Fitting an antibody to a bacterial N-acetyltransferase

A histidine stands on a strand of the N-acetyltransferase from Ideonella dechloratans, between a proline-bearing turn and a helix carrying two arginines. This surface is the target for an antibody Fv. Every structure and outcome here is computed, and none comes from a laboratory measurement.

Target: MSESTEPVIVHNAAASRFETKVNGLLCVASYHLHNGVMDMVHTGVPPALEGRGIAGRLVAAALDHARAQGLKVRPSCSYVAVYMRRHPDTLDLQTR

Starting design: VH: QVQLVQSGAEVKKPGSSVKVSCKASGYSIIESYINWVRQAPGQGLEWIGQIYISDGYTNYNAKFQGRVTITVDKSTTTAYMELSSLRSEDTAVYFCAGGEYSDSTSPLEYWGQGTTVTVSS VL: DIQMTQSPSSLSASVGDRVTITCKASQDIDDELAWYQQKPGKAPKFLIYYADLLAWGVPDRFSGSGSGTDFTLTISSLQPEDFATYFCQQFDSLPKTFGQGTKLEIK

Predicted structure:
Amino acid sequence: MSESTEPVIVHNAAASRFETKVNGLLCVASYHLHNGVMDMVHTGVPPALEGRGIAGRLVAAALDHARAQGLKVRPSCSYVAVYMRRHPDTLDLQTR
Amino acid sequence: QVQLVQSGAEVKKPGSSVKVSCKASGYSIIESYINWVRQAPGQGLEWIGQIYISDGYTNYNAKFQGRVTITVDKSTTTAYMELSSLRSEDTAVYFCAGGEYSDSTSPLEYWGQGTTVTVSS
Amino acid sequence: DIQMTQSPSSLSASVGDRVTITCKASQDIDDELAWYQQKPGKAPKFLIYYADLLAWGVPDRFSGSGSGTDFTLTISSLQPEDFATYFCQQFDSLPKTFGQGTKLEIK
């Protein structure tokens, strides 16, 4: 049984991003939504939180949302592109 | 789309200092690193250091430690690189650069236009 | 610091040729390698990241391969706009370091 505290990822649709706060520091995965395509444009994790897998969890949450909503994903952000290459079960969502 | 616009060319004497600016604009820009890279005439590229805009966290190439200071004005999203004790071998084009994945070890996807700094007597 | 060594330093080729440029890292950098194109008087242009992913808007005649220490940039059929200097860059660790460049010239 895990007792670790997992960051809570929130879909902030008004700001067009997935986000979490850890120790008061904001982490984001931002997108633009257009014509059934979620264009993922930026992934940001503050220096103090690097190396904890937070970026991967934000992207995973965004991809889960895209699947649930029938959206395609454009990986304009380099991290999203490499995440999807490393998780081939997400490649069916990918578009240009 | 992120854009990086740099200050104009500088001519400096040895022993002085230079401060180059890089204004960043675009979405989520404050959750980003700005990197500084230079290129001497006919030479390759050399990474100087980086700053995280939101909190001013810096990493420097040890080669420049002690002569370079990178700062940011978060309210104008403008990064600055100041190089002191200039020598003729500091003559170069200085670029700012960044990427859409904000991590200290990430690719340099977008670049400013460059600022030529000439150090001569 | 991780040293990046490119081969060749310069290369002459004709429009339509297939060219290959190599980059060797002094230690294992996994796939954390980027390629840039630079024309005289211009900033570098982002071409390839994570060894083989094409940056947005880069033509598919460009490709990258490799992992660990040995990496390759290939241009399958040179176009006039491809004559430039090419740099590899590791982003596995700080300081970020670049290869010395490969100048691709028209024959």
């Amino acid at each position: 049984m895990s007792e670790s505290t997992e960051p809570v990822i929130v879909h902030n649709a008004a700001a067009s991003r997935f986000e979490t706060k850890v120790n008061g520091l904001l982490c984001v995965a931002s997108y633009h939504l257009h014509n059934g395509v979620m264009d993922m444009v930026h992934t940001g994790v503050p220096p103090a939180l690097e190396g904890r897998g937070i970026a991967g969890r934000l992207v995973a949450a965004a991809l889960d949302h895209a699947r649930a909503q029938g959206l395609k994903v454009r990986p304009s952000c380099s991290y999203v592109a490499v995440y999807m290459r490393r998780h081939p079960d997400t490649l069916d969502l990918q578009t240009r | 789309q992120v854009q990086l616009v740099q200050s104009g060319a500088e001519v400096k004497k040895p022993g002085s200092s230079v401060k180059v600016s890089c204004k960043a604009s675009g979405y989520s820009i404050i959750e980003s690193y700005i990197n500084w890279v230079r290129q001497a005439p006919g030479q390759g590229l050399e990474w100087i250091g980086q700053i995280y805009i939101s909190d001013g966290y810096t990493n420097y190439n040890a080669k420049f430690q002690g002569r370079v200071t990178i700062t940011v004005d978060k309210s104008t999203t403008t990064a600055y690189m100041e190089l002191s004790s200039l020598r003729s071998e500091d003559t170069a084009v200085y670029f700012c650069a960044g990427g859409e994945y904000s991590d200290s070890t990430s690719p340099l996807e977008y670049w400013g236009q460059g600022t030529t700094v000439t150090v001569s007597s | 610091d991780i040293q990046m060594t490119q081969s060749p330093s310069s290369l002459s080729a004709s429009v339509g040729d297939r060219v290959t440029i190599t980059c060797k890292a002094s230690q294992d950098i996994d796939d954390e390698l980027a390629w840039y194109q630079q024309k005289p008087g211009k900033a570098p242009k982002f071409l390839i990241y994570y060894a083989d992913l094409l940056a947005w808007g880069v033509p598919d005649r460009f490709s990258g391969s490799g992992s660990g220490t040995d990496f390759t940039l290939t241009i399958s059929s040179l176009q006039p706009e491809d004559f430039a200097t090419y740099f590899c860059q590791q982003f596995d660790s700080l300081p970020k370091t670049f290869g010395q460049g490969t100048k691709l010239e028209i024959k």

Numbering runs sequentially along each chain, without an antibody numbering scheme. Antibody residues are marked heavy or light, and the rest belong to the target. Each candidate is built on the working design, the best so far, and compared with it.

1. Q: What happens on changing heavy tyrosine 27 to asparagine and light aspartate 52 to glutamine? A: The candidate comes out behind in the prediction. In CDR-H1, the tyrosine lies against His32 and Val41, whereas the asparagine only grazes His32. In CDR-L2, the neutral glutamine still touches Arg85 but cannot keep the salt bridge. Either loss could matter, and the starting design stays.

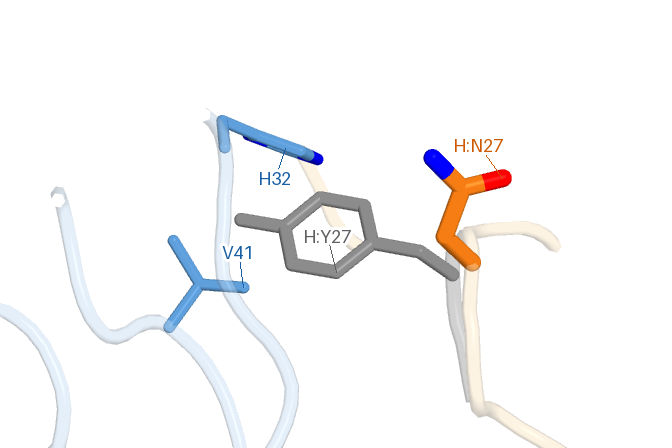
Heavy tyrosine 27 to asparagine beside His32 and Val41, with the old side chain gray, the new one orange and target residues blue. In every panel, a dashed line is a polar contact in that particular model; the text follows the consensus of the predictions, so the two can differ.

2. Q: How about heavy tyrosine 52 to glutamine with light tyrosine 50 to lysine? A: This is a far poorer predicted binder, and it is dropped. The heavy ring had rested on Pro46 and Pro47, and the light one on Val82. The candidate cannot be placed reliably, so its contacts are unknown. Removing both rings while adding positive charge near Arg85 is a plausible cause.

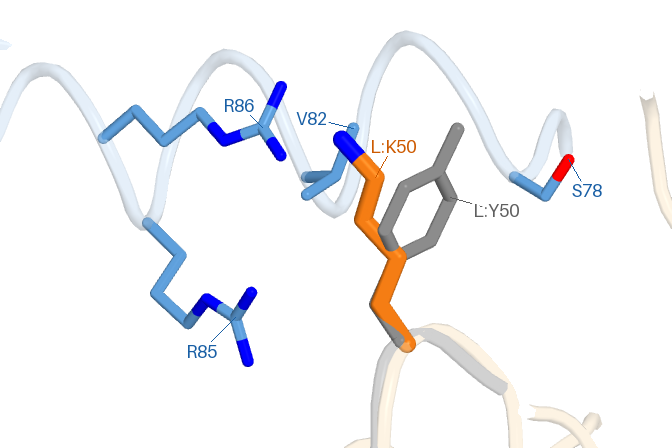
Light tyrosine 50 to lysine, laid onto the earlier design's pose, near Ser78, Val82, Arg85 and Arg86.

3. Q: What comes of heavy tyrosine 101 to phenylalanine and light leucine 53 to phenylalanine? A: The pair comes out ahead in the prediction and becomes the working design. Heavy Phe101, in CDR-H3, keeps Thr43 and Tyr79 but loses Ala55. Light Phe53 covers Ala81, Val82 and Arg85, as the leucine did. A broader ring may suit that helix face, though the contacts show no clear reason for the gain.

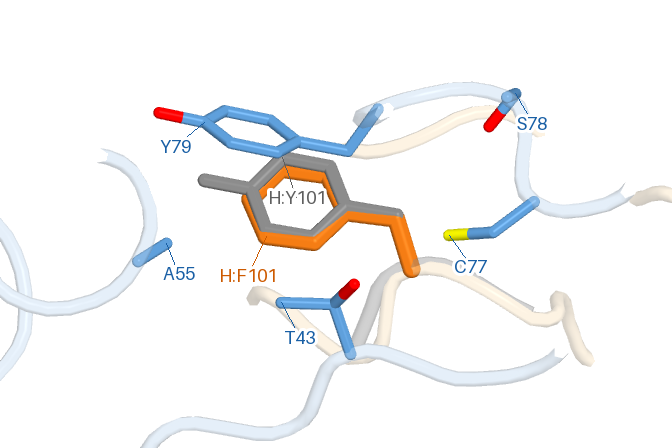
Heavy tyrosine 101 to phenylalanine among Thr43, Ala55, Cys77, Ser78 and Tyr79.

4. Q: And heavy tyrosine 27 to phenylalanine with heavy serine 102 to alanine? A: Predicted binding improves, and both substitutions are carried forward. Heavy Phe27 adds Ser30 to its contacts with His32 and Val41. Heavy Ala102 keeps the backbone hydrogen bond to Thr43 and adds another to Val45. Shedding the hydroxyls may let both loops settle against the strands, but their contributions cannot be separated.

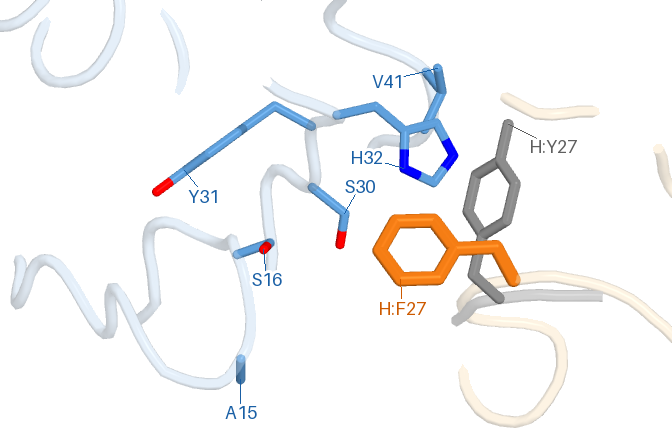
Heavy tyrosine 27 to phenylalanine near Ser30, His32 and Val41.

5. Q: What about heavy phenylalanine 27 to methionine, heavy aspartate 55 to glutamate and light tyrosine 49 to phenylalanine? A: The candidate falls far behind in the prediction and is discarded. The flexible methionine finds no lasting contact, and neighboring heavy Ser28 loses Ser30 and His42. Heavy Glu55 reaches Leu25, while light Phe49 keeps Ser78 and adds Val82. The loosened CDR-H1 looks the likeliest cause.

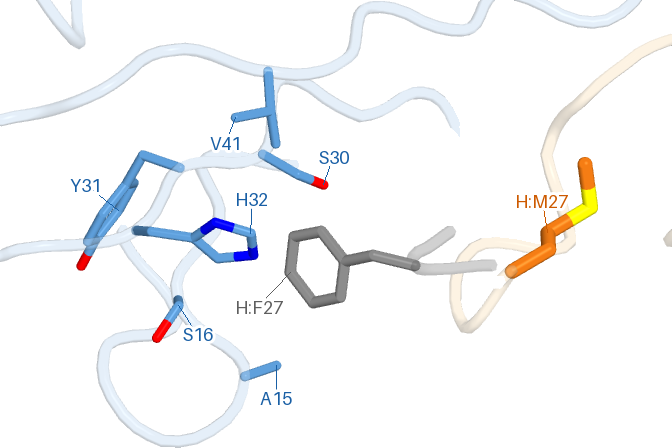
Heavy phenylalanine 27 to methionine near Ser30, His32 and Val41.

6. Q: What follows from heavy glutamate 31 to tyrosine, heavy glutamate 100 to serine and light aspartate 92 to tyrosine? A: The result is a better predicted binder and the new working design. Heavy Tyr31 extends from Val28 onto Leu26, a hydrophobic patch suited to a ring. Heavy Ser100 gives up the glutamate's side-chain bond to His42 but keeps the backbone bonds, touches Cys77 and hydrogen-bonds to Ser78. Light position 92 has no steady contact either way, so the heavy substitutions probably matter more.

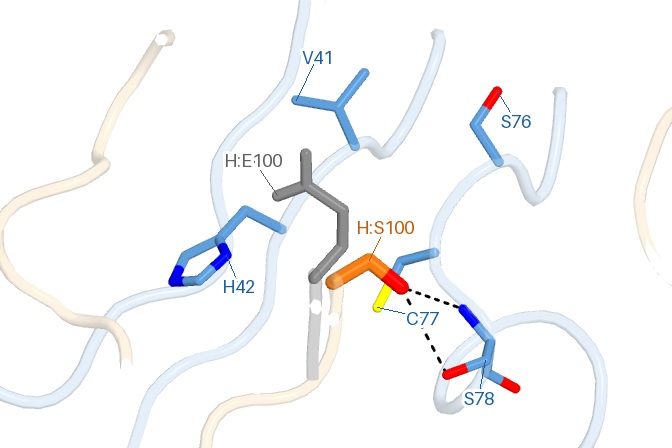
Heavy glutamate 100 to serine beside His42, Cys77 and Ser78.

7. Q: How do heavy glycine 99 to lysine and heavy serine 100 to threonine fare? A: They come out behind in the prediction and are not kept. The threonine reproduces the serine's contacts, and the lysine, like the glycine, only brushes His42. However, heavy Phe27 leaves Val41 and heavy Ala102 loses its bond to Val45. Added bulk may be nudging the loops out of place.

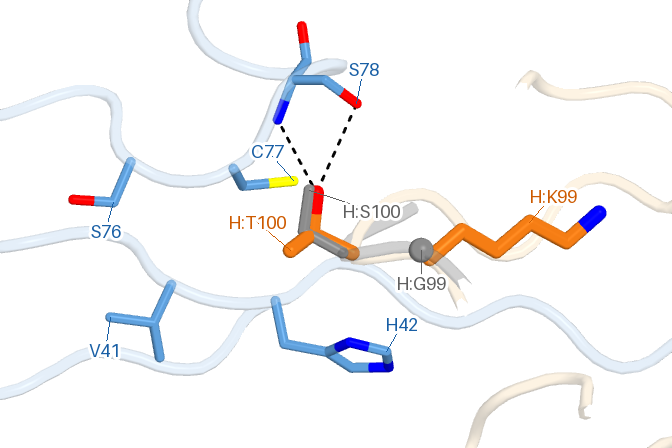
Heavy serine 100 to threonine and heavy glycine 99 to lysine near His42, Cys77 and Ser78.

8. Q: What is the effect of heavy serine 28 to phenylalanine and heavy tyrosine 57 to phenylalanine? A: The prediction is about level, so the working design stays. Heavy Phe28 trades a hydrogen bond to Ser30 for contact with Val41, still touching His42, and the exchange may roughly cancel. Heavy Phe57 meets Pro47 as the tyrosine did, which suggests its hydroxyl is dispensable.

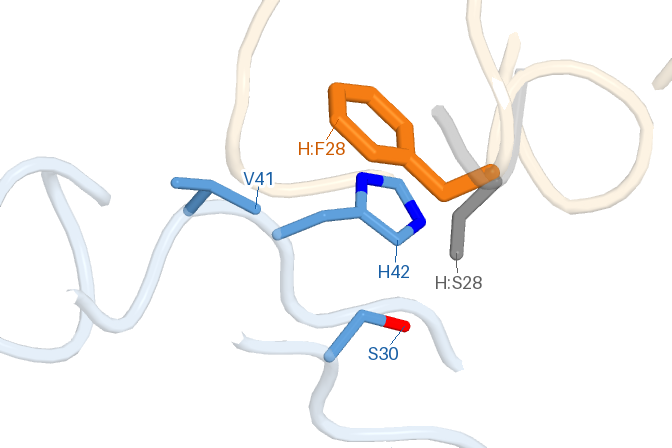
Heavy serine 28 to phenylalanine beside Ser30, Val41 and His42.

9. Q: What about heavy tyrosine 31 to proline with light aspartate 52 to glycine? A: Predicted binding is much poorer, and neither is retained. The proline keeps the backbone bond to His42 but no longer covers Leu26 and Val28. The glycine forfeits the Arg85 salt bridge. Both also change backbone flexibility, which may compound the losses.

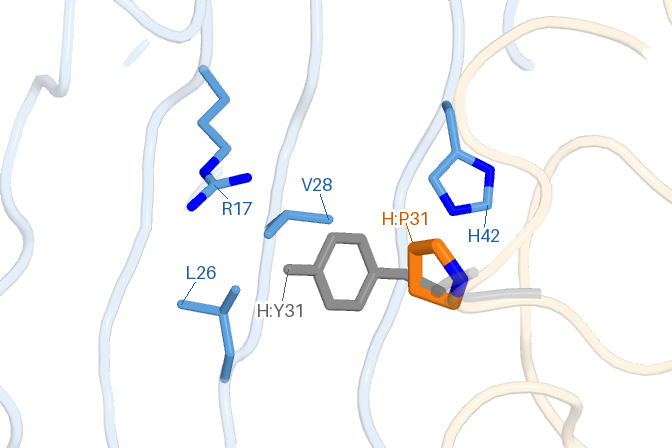
Heavy tyrosine 31 to proline near Arg17, Leu26, Val28 and His42.

10. Q: Where do heavy phenylalanine 27 to tyrosine and heavy serine 100 to leucine lead? A: This candidate lands far behind in the prediction and is set aside. The tyrosine hydrogen-bonds to the backbone of Ala15 and Ser16 but leaves His32 and Val41. The leucine, lacking a hydroxyl, loses the bonds to Ser78. The new polar contacts apparently do not repay what is lost.

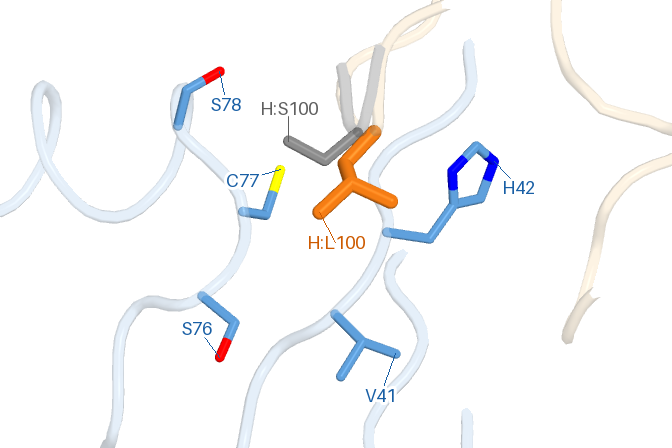
Heavy serine 100 to leucine beside His42, Cys77 and Ser78.

11. Q: And heavy phenylalanine 101 to leucine with light tyrosine 49 to phenylalanine? A: They make a poorer predicted binder, leaving the working design in place. The leucine retains Thr43 and Tyr79 but misses Ala55. Light Phe49, a framework residue, keeps Ser78 and Val82. Leucine may fill the space by Tyr79 less well than a ring, though the lost light-chain hydroxyl could also count.

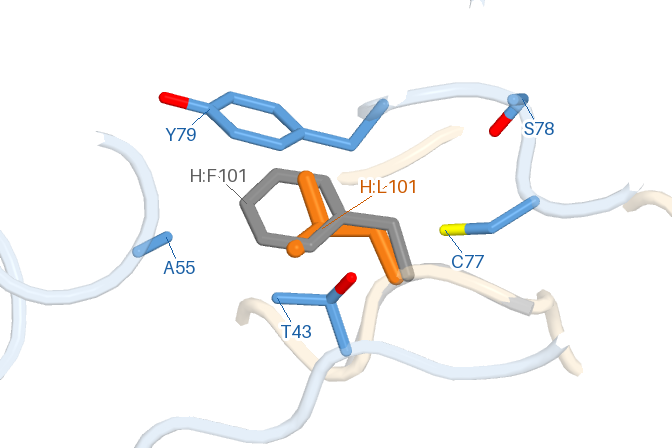
Heavy phenylalanine 101 to leucine among Thr43, Ala55 and Tyr79.

12. Q: What happens with heavy serine 100 to glutamate and light phenylalanine 53 to leucine? A: Restoring these starting residues puts the candidate behind in the prediction, so it is dropped. The glutamate regains its side-chain bond to His42 but has none to Ser78, and the leucine misses Ala81. Light Asp31 recovers a salt bridge to Arg85, seemingly too little to compensate.

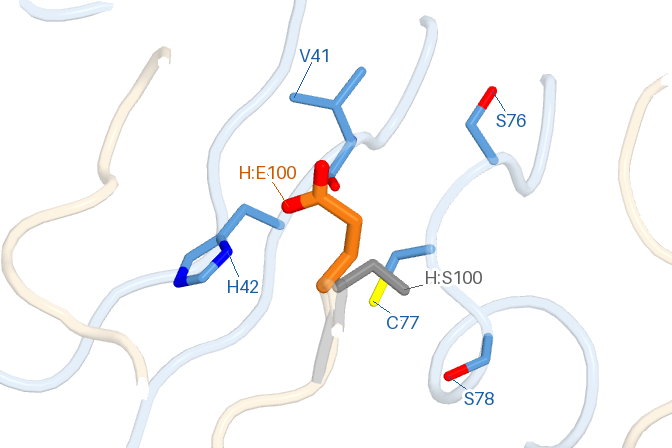
Heavy serine 100 to glutamate beside His42, Cys77 and Ser78.

13. Q: How about heavy aspartate 55 to asparagine and light phenylalanine 53 to tryptophan? A: Predicted binding declines, and the working design stands. Heavy position 55 only skims Pro47 in either form. The tryptophan keeps Ala81 and Arg85 but loses Val82, suggesting that the larger ring sits less well on this helix.

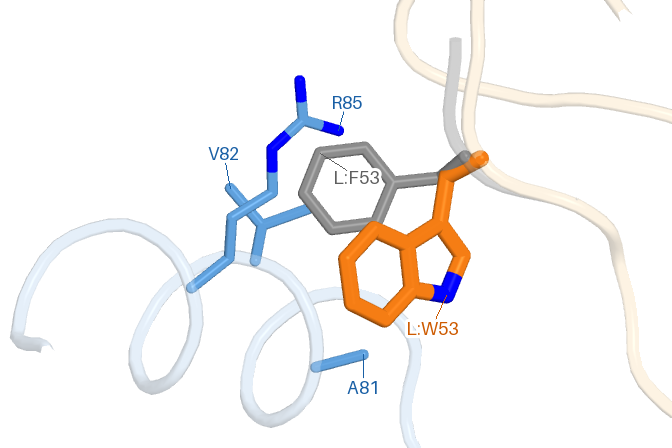
Light phenylalanine 53 to tryptophan beside Ala81, Val82 and Arg85.

14. Q: What comes of heavy tyrosine 31 to phenylalanine, heavy phenylalanine 101 to tyrosine and heavy serine 104 to alanine? A: The prediction hardly moves, and none is adopted. Heavy Phe31 still covers Leu26 and Val28, while heavy Tyr101 keeps Thr43 and Tyr79 but loses Ala55. Heavy Ala104 holds Glu50 through its backbone alone. These hydroxyls seem to matter little, unless their effects offset one another.

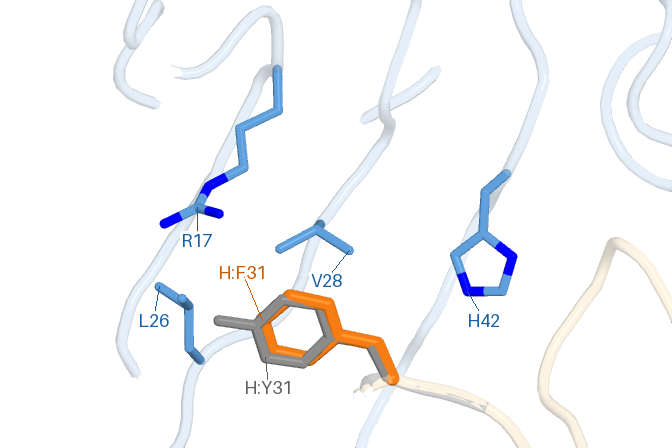
Heavy tyrosine 31 to phenylalanine near Leu26, Val28 and His42.

15. Q: What about heavy phenylalanine 101 to valine with heavy serine 104 to tyrosine? A: This is a much poorer predicted binder, and it is discarded. The short valine touches Ser78 and Tyr79 but loses Thr43 and Ala55. The tyrosine leans on Glu50 without the serine's hydrogen bonds. Since alanine is tolerated there, bulk and the lost backbone bond look more suspect than losing the serine hydroxyl.

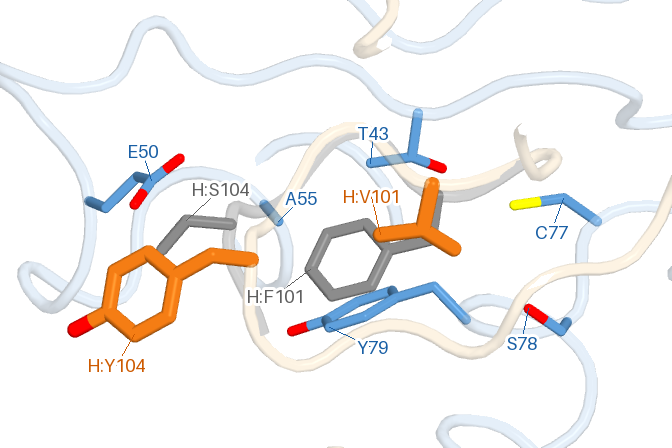
Heavy phenylalanine 101 to valine and heavy serine 104 to tyrosine near Thr43, Glu50, Ala55 and Tyr79.

16. Q: How do heavy phenylalanine 27 to leucine, heavy phenylalanine 101 to tryptophan and light aspartate 31 to asparagine fare? A: Together they come out behind in the prediction and are not kept. The leucine swaps Val41 for the target's Tyr31. The tryptophan, perhaps too large, shifts from Thr43 and Ala55 toward Ser78. The asparagine loses the salt bridge to Arg86. Any of these could contribute.

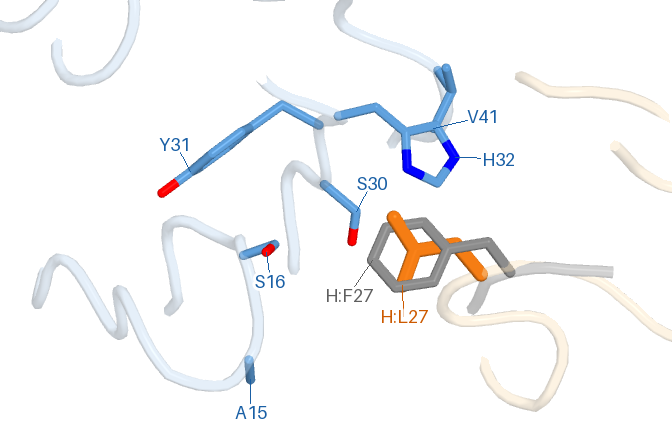
Heavy phenylalanine 27 to leucine near the target's Ser30, Tyr31, His32 and Val41.

The best design is candidate 6, a far better predicted binder than the start, with a confidently modelled interface. It carries heavy Phe27, Tyr31, Ser100, Phe101 and Ala102, plus light Phe53 and Tyr92.

Final design: VH: QVQLVQSGAEVKKPGSSVKVSCKASGFSIIYSYINWVRQAPGQGLEWIGQIYISDGYTNYNAKFQGRVTITVDKSTTTAYMELSSLRSEDTAVYFCAGGSFADSTSPLEYWGQGTTVTVSS VL: DIQMTQSPSSLSASVGDRVTITCKASQDIDDELAWYQQKPGKAPKFLIYYADFLAWGVPDRFSGSGSGTDFTLTISSLQPEDFATYFCQQFYSLPKTFGQGTKLEIK

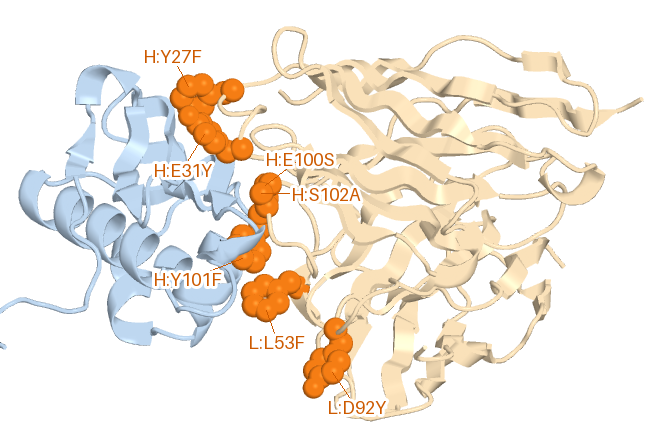
The final complex, with the target pale blue, the antibody pale orange and side chains that differ from the start as orange spheres.

What does this target want? Substitutions always come in groups here, so each preference is an inference. At the center, the predictions favor CDR-H3 backbone bonds along His42 and Thr43, a small hydroxyl side chain at heavy 100 for Ser78, and small residues at heavy 102 and 104, the latter facing Glu50.

Around that core they favor single aromatic rings: phenylalanine at heavy 27 over His32 and Val41, phenylalanine or tyrosine at heavy 31 over Leu26 and Val28 and at heavy 101 against Tyr79, and phenylalanine at light 53 on the helix. They also favor keeping the tyrosines at heavy 52 and light 50, and the aspartates at light 52 and 31 opposite Arg85 and Arg86. The things to avoid are replacing those rings with non-aromatic side chains, enlarging heavy 101 or light 53 to tryptophan, crowding heavy 99, 100 or 104, and neutralizing the arginines' partners.